# Antibody loops against an excisionase-family protein

The target was an excisionase-family DNA-binding protein from Ruminococcus, possibly a single domain of it. The site spanned several helices, a loop and neighbouring strands, and was rich in lysine and arginine.

Target sequence: MALTKKSYNKMFKNYPDVVSAKDVAEMVGIGLKKAYRLLRTGEIRAFRCGNTFKAAKIEVIEYIYVRQCAQQKGDDPDKK

Starting antibody Fv: VH: DVQLVESGGGLVQPGGSRKLSCSASGFTFSSYDMHWVRQAPEKGLEWVAYIIDDGSEQYYADTVKGRFTISRDDPKNTLFLQMTSLRSEDTAMYYCVRVGFGDGSPLLDFWGQGTTLTVSS VL: DIVMTQATSSVPVTPGESVSISCRSSKSYPGNYAFKLLYWFLQRPGQSPQLLIYRGSNRFSGVPDRFSGSGSGTAFTLTISRLEAEDVGVYYCMQTSEDSYTFGAGTKLELK

In silico complex, binder last:
């Protein structure tokens, strides 16, 4: 069963509404390099603040949700 | 005016090496991620590599990993692609591409005229 | 890796008509997620590619409103209303993924 977006909102309630790449890495459960790639490629909608990337927490939750739903439709050989 | 001018192409034998250059002007080069994209004769576009604005990370298409190295010299406003172990499949027009950022998305918003590499025996 | 398929390689066109160009992604996501990663480029004869559409439907600066992007699931469409002679060339879709940028093979519009 896929978790709801409301469940993810509760899970991450202690994260600020605007999160850093480090926060993204922690929330998604990935390395910092991969988090920056997701932000730079637009896979997580981001904005630049000077030399850094930031994202709205809801965009990170959307990313987690859509990846969770993709895996639930079938086994995903693409695990990393 | 924004300009990207590629150079360094030409004829190379298989197994050979070549370094492509891209000279940038009309914008703050150090503020932009940069890409190389190639186009083989009678074929479509293929992404080759990108380097982020501070030069600390580079990413490559699987078809070129281990053979190509992207780099940048920001004081000289120049992007490079060092190519080794060249194959006939690497024959293409090579474009230098600037990446802007808007609306949460990378924007491949300016492309140079390209430089042609021909790998032929 | 994602595969982007443009099944039609060439479309003969006449100025003034409306034309649609199709693109399909091999990877499916719920909702409009894949569409938000979609780009369209135009390469006019003898020129470098230029960005037309990003995030599926956003026109890049200076792109006329006769160009529009649409799609759902894995099927995407670029529509050109009231085609002009200068719109001929090869149209490429592209989608970003975590490690790469993947172009379709292109669809050439050429005057009849």
């Amino acid at each position: 069963m896929a978790l709801t977006k409301k469940s993810y909102n509760k899970m991450f309630k202690n994260y600020p509404d605007v999160v850093s790449a480090k926060d993204v890495a922690e929330m998604v459960g990935i390395g910092l390099k991969k988090a920056y790639r997701l932000l730079r490629t637009g896979e997580i909608r981001a904005f630049r603040c000077g030399n850094t990337f930031k994202a709205a927490k809801i965009e990170v939750i959307e990313y987690i949700y859509v990846r969770q739903c993709a895996q639930q439709k079938g086994d995903d050989p693409d695990k990393k | 005016d924004v300009q990207l001018v590629e150079s360094g192409g030409g004829l190379v034998q298989p197994g050979g090496s070549r370094k492509l250059s891209c000279s940038a002007s009309g914008f703050t080069f150090s503020s932009y991620d940069m890409h190389w994209v190639r186009q083989a004769p009678e074929k479509g576009l293929e992404w080759v590599a990108y380097i982020i604005d501070d030069g600390s990370e580079q990413y490559y298409a699987d078809t070129v990993k281990g053979r190509f190295t992207i780099s940048r010299d920001d004081p000289k406003n120049t992007l490079f692609l060092q190519m080794t172990s060249l194959r006939s499949e690497d024959t293409a027009m090579y474009y230098c591409v600037r990446v802007g950022f808007g609306d949460g998305s990378p924007l491949l918003d300016f492309w140079g005229q390209g430089t042609t590499l021909t790998v032929s025996s | 890796d994602i595969v982007m398929t443009q099944a039609t390689s060439s479309v003969p066109v006449t100025p003034g008509e409306s034309v649609s160009i199709s693109c399909r992604s091999s990877k499916s996501y719920p909702g409009n997620y894949a569409f938000k990663l979609l780009y369209w480029f135009l390469q006019r004869p003898g020129q470098s590619p230029q960005l037309l559409i990003y995030r599926g439907s956003n026109r890049f600066s200076g792109v006329p409103d006769r160009f529009s992007g649409s799609g759902s699931g894995t099927a995407f469409t670029l529509t050109i209303s009231r085609l002009e002679a200068e719109d001929v060339g090869v149209y490429y879709c592209m989608q970003t993924s975590e490690d790469s940028y993947t172009f379709g093979a292109g669809t050439k519009l050429e005057l009849k």

Numbering runs sequentially along each chain, and antibody residues are labelled heavy or light. All structures and the effects of all changes were inferred by computation, not measured. Each trial altered the best design so far, the incumbent, and was compared with it.

## Heavy CDR3 and the surrounding loops

Trial 1 paired heavy Asp103Tyr with light Thr96Ser, and the prediction was, in a word, worse. The aspartate had formed a salt bridge and a backbone hydrogen bond with target Arg45, while the threonine had hydrogen-bonded to the backbone of target Thr41. The variant could not be placed reliably. Lost charge pairing was a plausible cause, but neither change was tested alone.

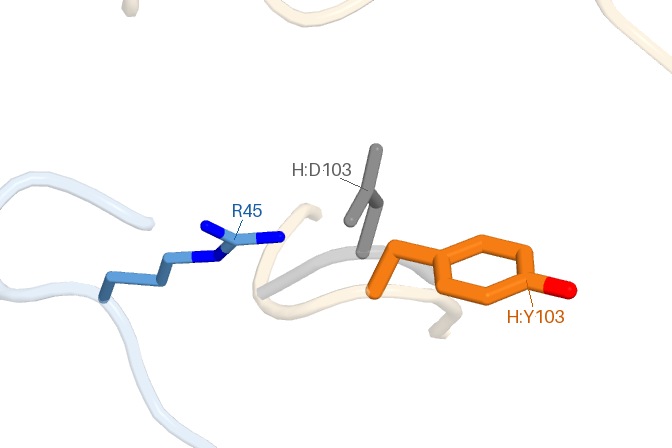
Heavy Asp103Tyr near target Arg45, with the old side chain gray, the new one orange and the target blue. Here and below, any dashes link polar atoms that lie close in one sampled model; only those that persist from model to model count as bonds in the text.

Trial 2, heavy Phe101Tyr, was flagged as probably neutral for affinity. Phenylalanine had rested against target Ala46, Arg48 and Phe53. Tyrosine kept those contacts, reached Phe47 and hydrogen-bonded to the Leu39 backbone. Burying a hydroxyl costs it its water partners, which may have offset the new bond. Phenylalanine stayed.

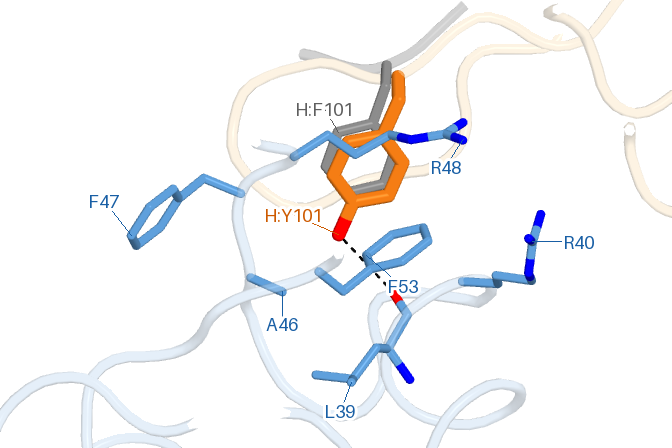
Heavy Phe101Tyr with target Leu39, Arg40, Ala46, Phe47, Arg48 and Phe53.

Trial 3 evaluated heavy Tyr59Phe with light Leu37Arg, which together hurt predicted binding. The tyrosine had lain against target Arg37 and the leucine against target Glu43. No dependable pose emerged. Arginine might seem a natural partner for glutamate, but it also brought bulk and positive charge to a basic surface. The two effects could not be separated.

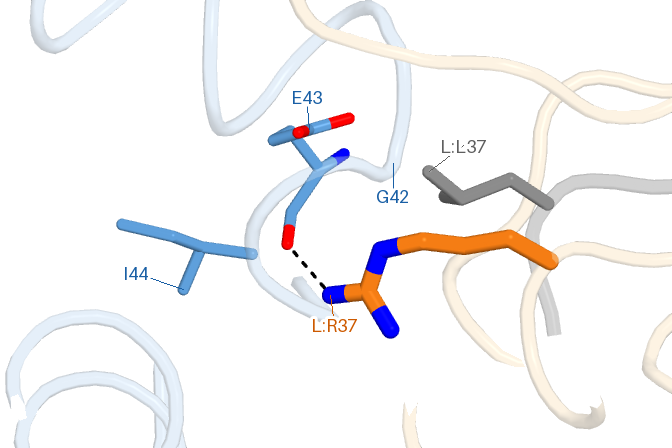
Light Leu37Arg with target Gly42, Glu43 and Ile44.

Trial 4 combined heavy Ile52Leu and heavy Pro106Tyr, and the computed verdict was far worse. Both original residues had touched target Arg40, and the proline also met Thr41. The variant's position was uncertain. Exchanging a compact, rigid proline for a large ring could have crowded this patch or reshaped the loop, though the pair alone could not show that.

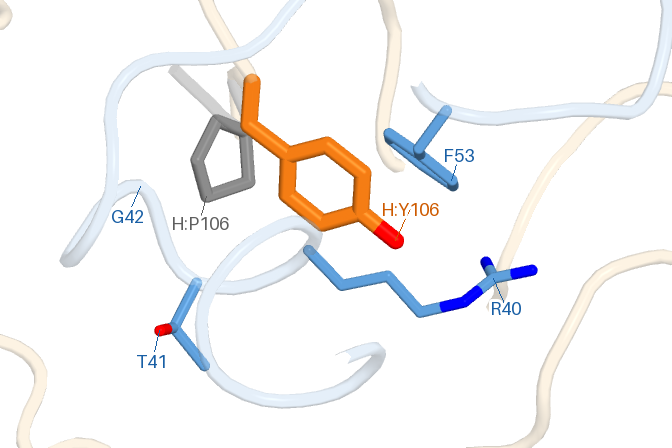
Heavy Pro106Tyr, laid onto the earlier pose, with target Arg40, Thr41, Gly42 and Phe53.

## The light-chain loops and heavy CDR2

Trial 5, light Pro30Trp, registered as unlikely to alter affinity. Proline had contacted target Val66 and Cys69, whereas tryptophan met only Val66. Light Tyr29 gained contacts with target Asp75 and Pro77, and light Lys27 no longer sat near the like-charged target Arg67. Gains and losses apparently balanced, and the incumbent remained.

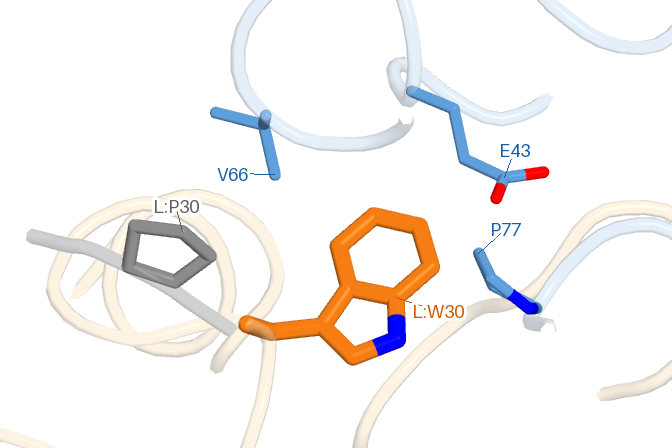
Light Pro30Trp, with the old binder laid onto the new pose, beside target Glu43, Val66 and Pro77.

Trial 6 tested light Tyr33Trp, which weakened predicted binding. Tyrosine had nestled against target Glu43 and Val66 and hydrogen-bonded to the Glu43 backbone. Tryptophan yielded no trustworthy pose, perhaps because its larger ring could not reproduce that bond in the same space.

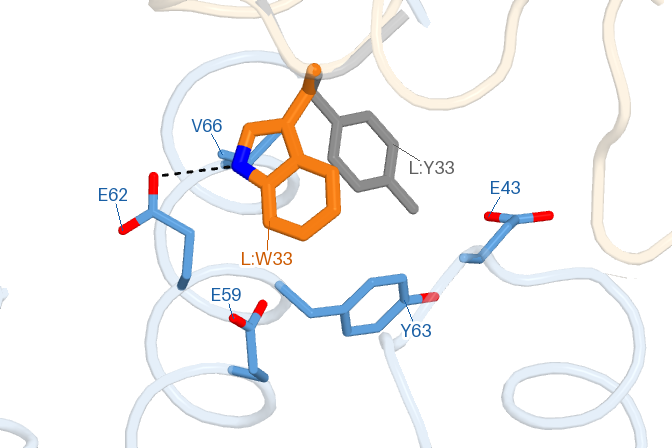
Light Tyr33Trp with target Glu43, Glu59, Glu62, Tyr63 and Val66.

Trial 7 took heavy Ile52Leu alone, and the prediction came out worse, again without a reliable pose. Leucine matches isoleucine in size but branches farther from the backbone, so the contact with target Arg40 seemed sensitive to shape. The steeper decline in trial 4 suggested that heavy Pro106Tyr had added a penalty there.

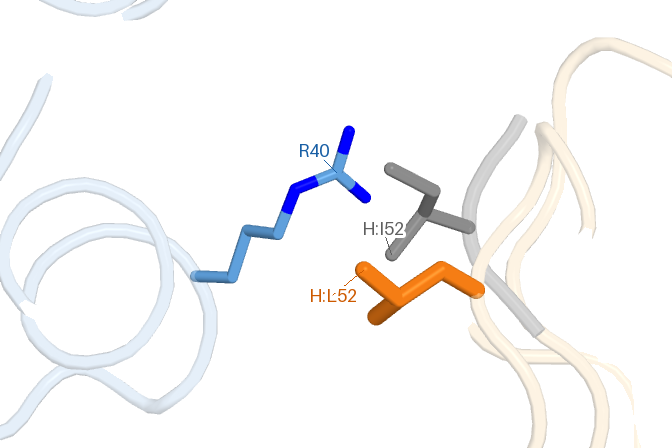
Heavy Ile52Leu beside target Arg40.

Trial 8, light Arg55Val, signalled a possible affinity loss. The arginine had lain against target Arg45 despite their like charges. Valine removed that repulsion, yet the complex could not be modelled with confidence. Arginines can stack their flat ends together, and a short side chain may have forfeited such contact.

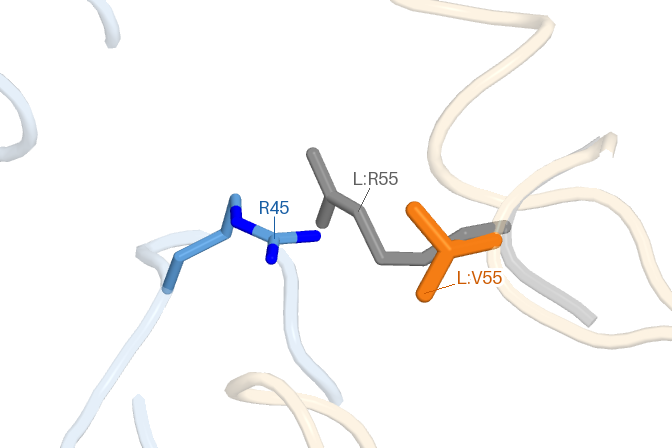
Light Arg55Val beside target Arg45.

Trial 9 evaluated heavy Asp54Ser, which helped predicted binding and became the incumbent. Neither residue touched the target consistently, so the contacts did not explain the gain. An indirect effect on CDR2, next to heavy Asp53 and its salt bridges with target Arg40 and Arg48, was conceivable.

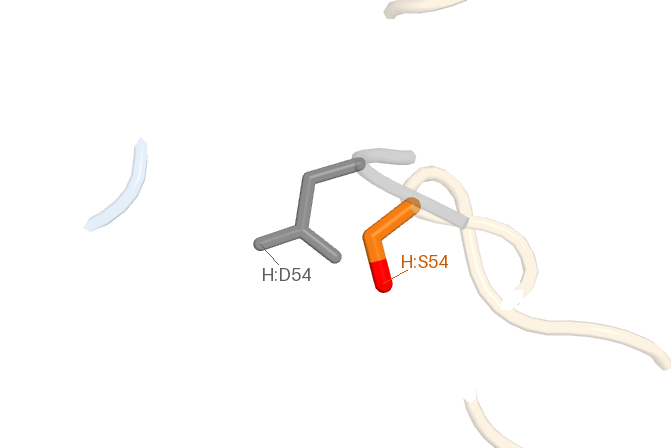
Heavy Asp54Ser, with no target residue close enough to draw.

Trial 10, light Tyr33Phe, could be summed up as worse in the prediction. The ring still met target Glu43 and Val66, but the hydrogen bond to the Glu43 backbone disappeared, and light Tyr29 lost touch with target Ala70. Together with trial 6, this suggested that an aromatic ring needed a well-placed hydroxyl here.

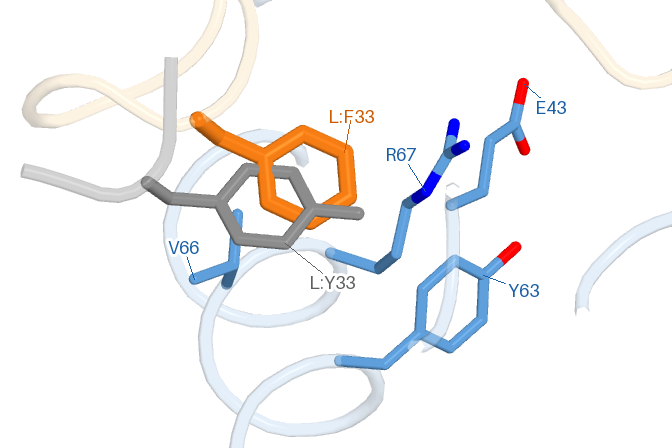
Light Tyr33Phe with target Glu43, Tyr63, Val66 and Arg67.

## The lysines around the site

Trial 11, heavy Glu57Asp, pointed to little difference in predicted affinity. In the incumbent, glutamate simply leaned on target Lys33. Aspartate kept that contact and formed a salt bridge, while light Asp99 gained a backbone hydrogen bond with target Arg37. Exposed salt bridges compete with water and often add little. Glutamate was retained.

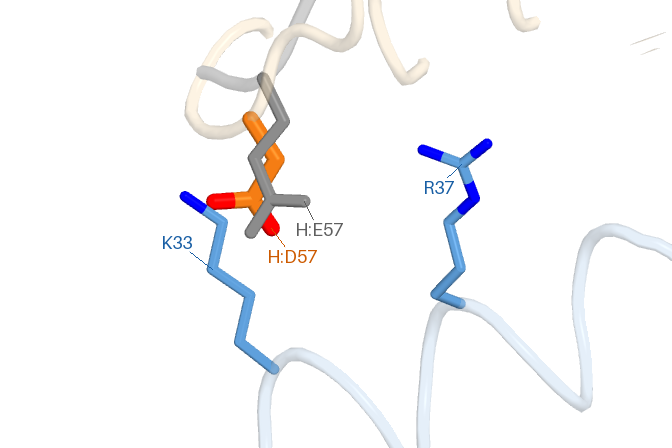
Heavy Glu57Asp with target Lys33 and Arg37.

Trial 12 assessed heavy Glu57Gly with light Glu98Trp, which together hurt modelled binding. Glycine gave up the contact with target Lys33. Tryptophan kept the backbone hydrogen bond with target Glu43, added one with Arg37 and spread over Lys34, Arg37 and Leu38. Among other shifts, light Asp99 lost its salt bridge to Arg37. Removing two acids facing a basic surface may have outweighed the added packing, but neither change could be blamed individually.

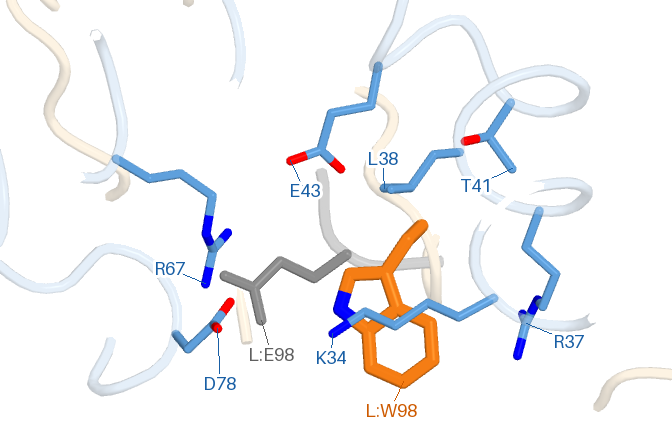
Light Glu98Trp with target Lys34, Arg37, Leu38, Thr41, Glu43, Arg67 and Asp78.

For trial 13, light Gly31Asp, the word from the prediction was better. Glycine had made no lasting contact. Aspartate formed a salt bridge with target Lys5 and also lay against the like-charged Glu62. The new attraction apparently outweighed that repulsion, and this design became the incumbent.

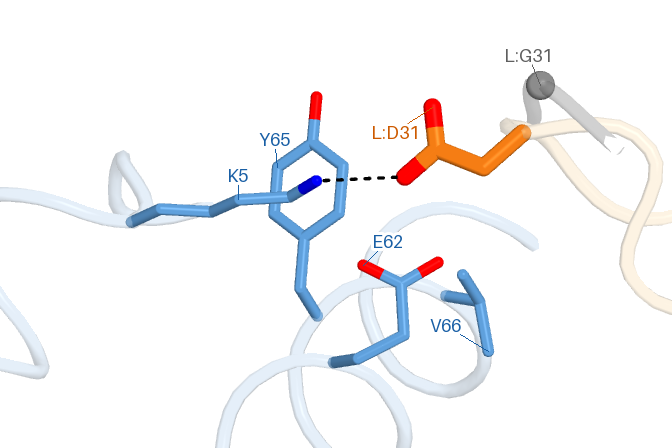
Light Gly31Asp with target Lys5, Glu62, Tyr65 and Val66.

## The arginines and their neighbours

Trial 14, heavy Asp33Asn, raised the prospect of a large affinity loss. Aspartate had formed a salt bridge with target Arg40, and asparagine left no convincing pose. Because the two are nearly identical in size, the result pointed to the negative charge as the important feature.

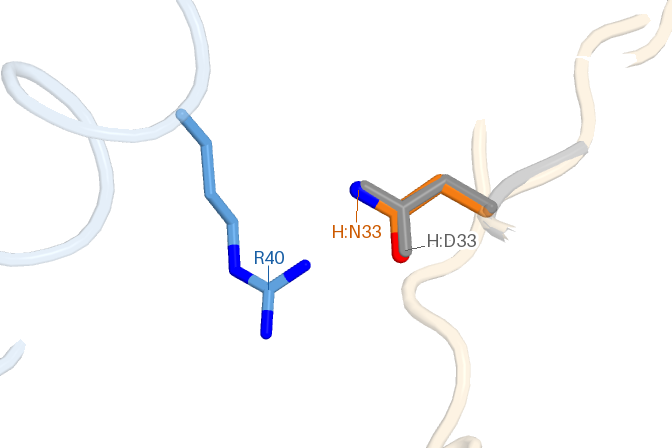
Heavy Asp33Asn, laid onto the earlier pose, beside target Arg40.

Trial 15 evaluated light Arg55Tyr, which reduced predicted binding. Tyrosine stayed against target Arg45 and replaced the charge repulsion with a hydrogen bond. Some contacts appeared elsewhere, while light Tyr29 lost target Ala70 and light Glu98 lost a backbone hydrogen bond with target Arg37. The local contacts did not explain the decline, and side-chain shortness could not account for both this result and valine's.

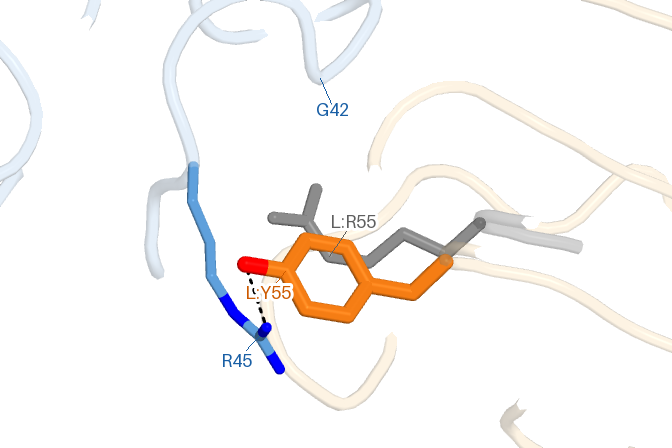
Light Arg55Tyr with target Gly42 and Arg45.

Trial 16, light Glu98Ile, was in a word neutral by computation. In the incumbent, glutamate formed a salt bridge with target Lys34 and touched Leu38, but sat near the like-charged Glu43. Isoleucine traded both charge interactions for packing on Lys34, Arg37 and Leu38, and kept backbone hydrogen bonds with Arg37 and Glu43. The exchange seemed even, and glutamate stayed.

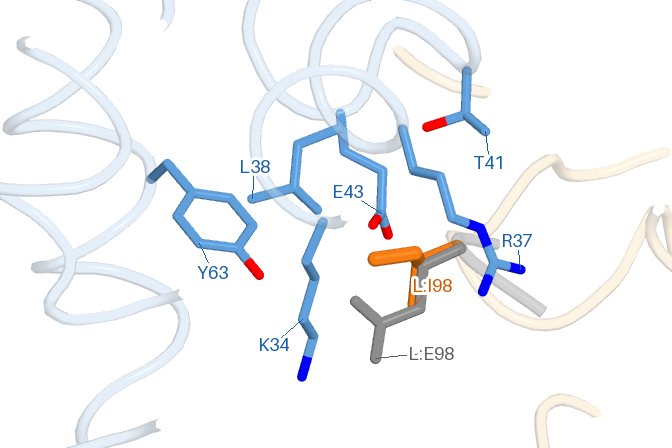
Light Glu98Ile with target Lys34, Arg37, Leu38, Thr41, Glu43 and Tyr63.

Trial 17 joined heavy Tyr50Trp with light Tyr101Phe and indicated a possible affinity gain. Heavy Tyr50 had lacked a stable contact, whereas tryptophan reached target Arg40 and Thr41. Light Tyr101 had only grazed Thr41, and phenylalanine made no persistent contact. Light Glu98 lost its backbone hydrogen bond with target Arg37. A broad ring against arginine offered a plausible explanation, but the credit belonged to the pair, and both were kept.

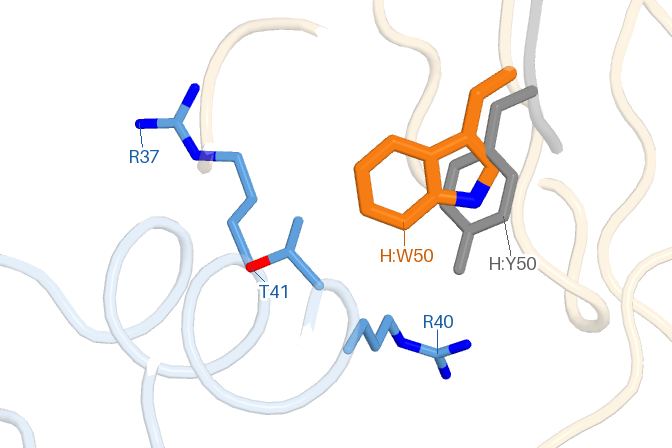
Heavy Tyr50Trp with target Arg37, Arg40 and Thr41.

## What the target wants

The best design carried heavy Tyr50Trp and Asp54Ser with light Gly31Asp and Tyr101Phe. It was predicted to be far better than the start, with a confidently modelled interface.

Final sequence: VH: DVQLVESGGGLVQPGGSRKLSCSASGFTFSSYDMHWVRQAPEKGLEWVAWIIDSGSEQYYADTVKGRFTISRDDPKNTLFLQMTSLRSEDTAMYYCVRVGFGDGSPLLDFWGQGTTLTVSS VL: DIVMTQATSSVPVTPGESVSISCRSSKSYPDNYAFKLLYWFLQRPGQSPQLLIYRGSNRFSGVPDRFSGSGSGTAFTLTISRLEAEDVGVYYCMQTSEDSFTFGAGTKLELK

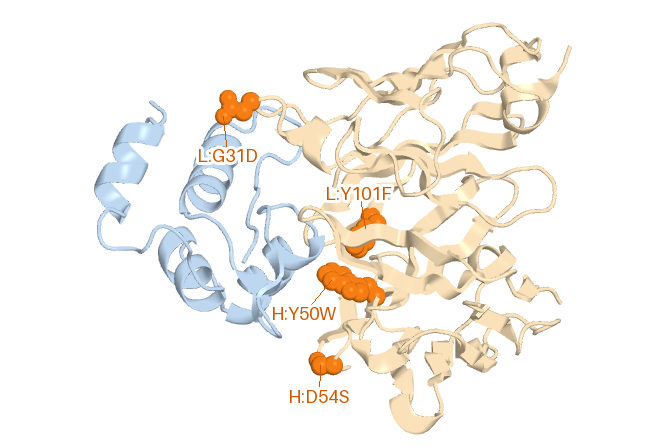
The final complex, with the target pale blue, the binder pale orange and side chains differing from the start as orange spheres.

The predictions favored surrounding target Arg40 with both charge and close packing: acids at heavy 33 and 53, isoleucine at heavy 52, proline at heavy 106 and tryptophan at heavy 50, the last tested only alongside light Phe101. Heavy 101 accepted phenylalanine or tyrosine against target Ala46, Arg48 and Phe53. Light 33 called for tyrosine, with its hydrogen bond to the target Glu43 backbone.

Farther out, the predictions favored aspartate at light 31 for target Lys5, and serine at heavy 54 for unclear reasons. Target Arg45 was best served by the existing heavy Asp103 and light Arg55. Light 30, light 98 and heavy 57 each tolerated a substitution without benefit.

The predictions argued against neutralizing heavy Asp33, reshaping heavy Ile52, enlarging light Tyr33 or removing its hydroxyl, and replacing light Arg55 merely because its charge looked mismatched.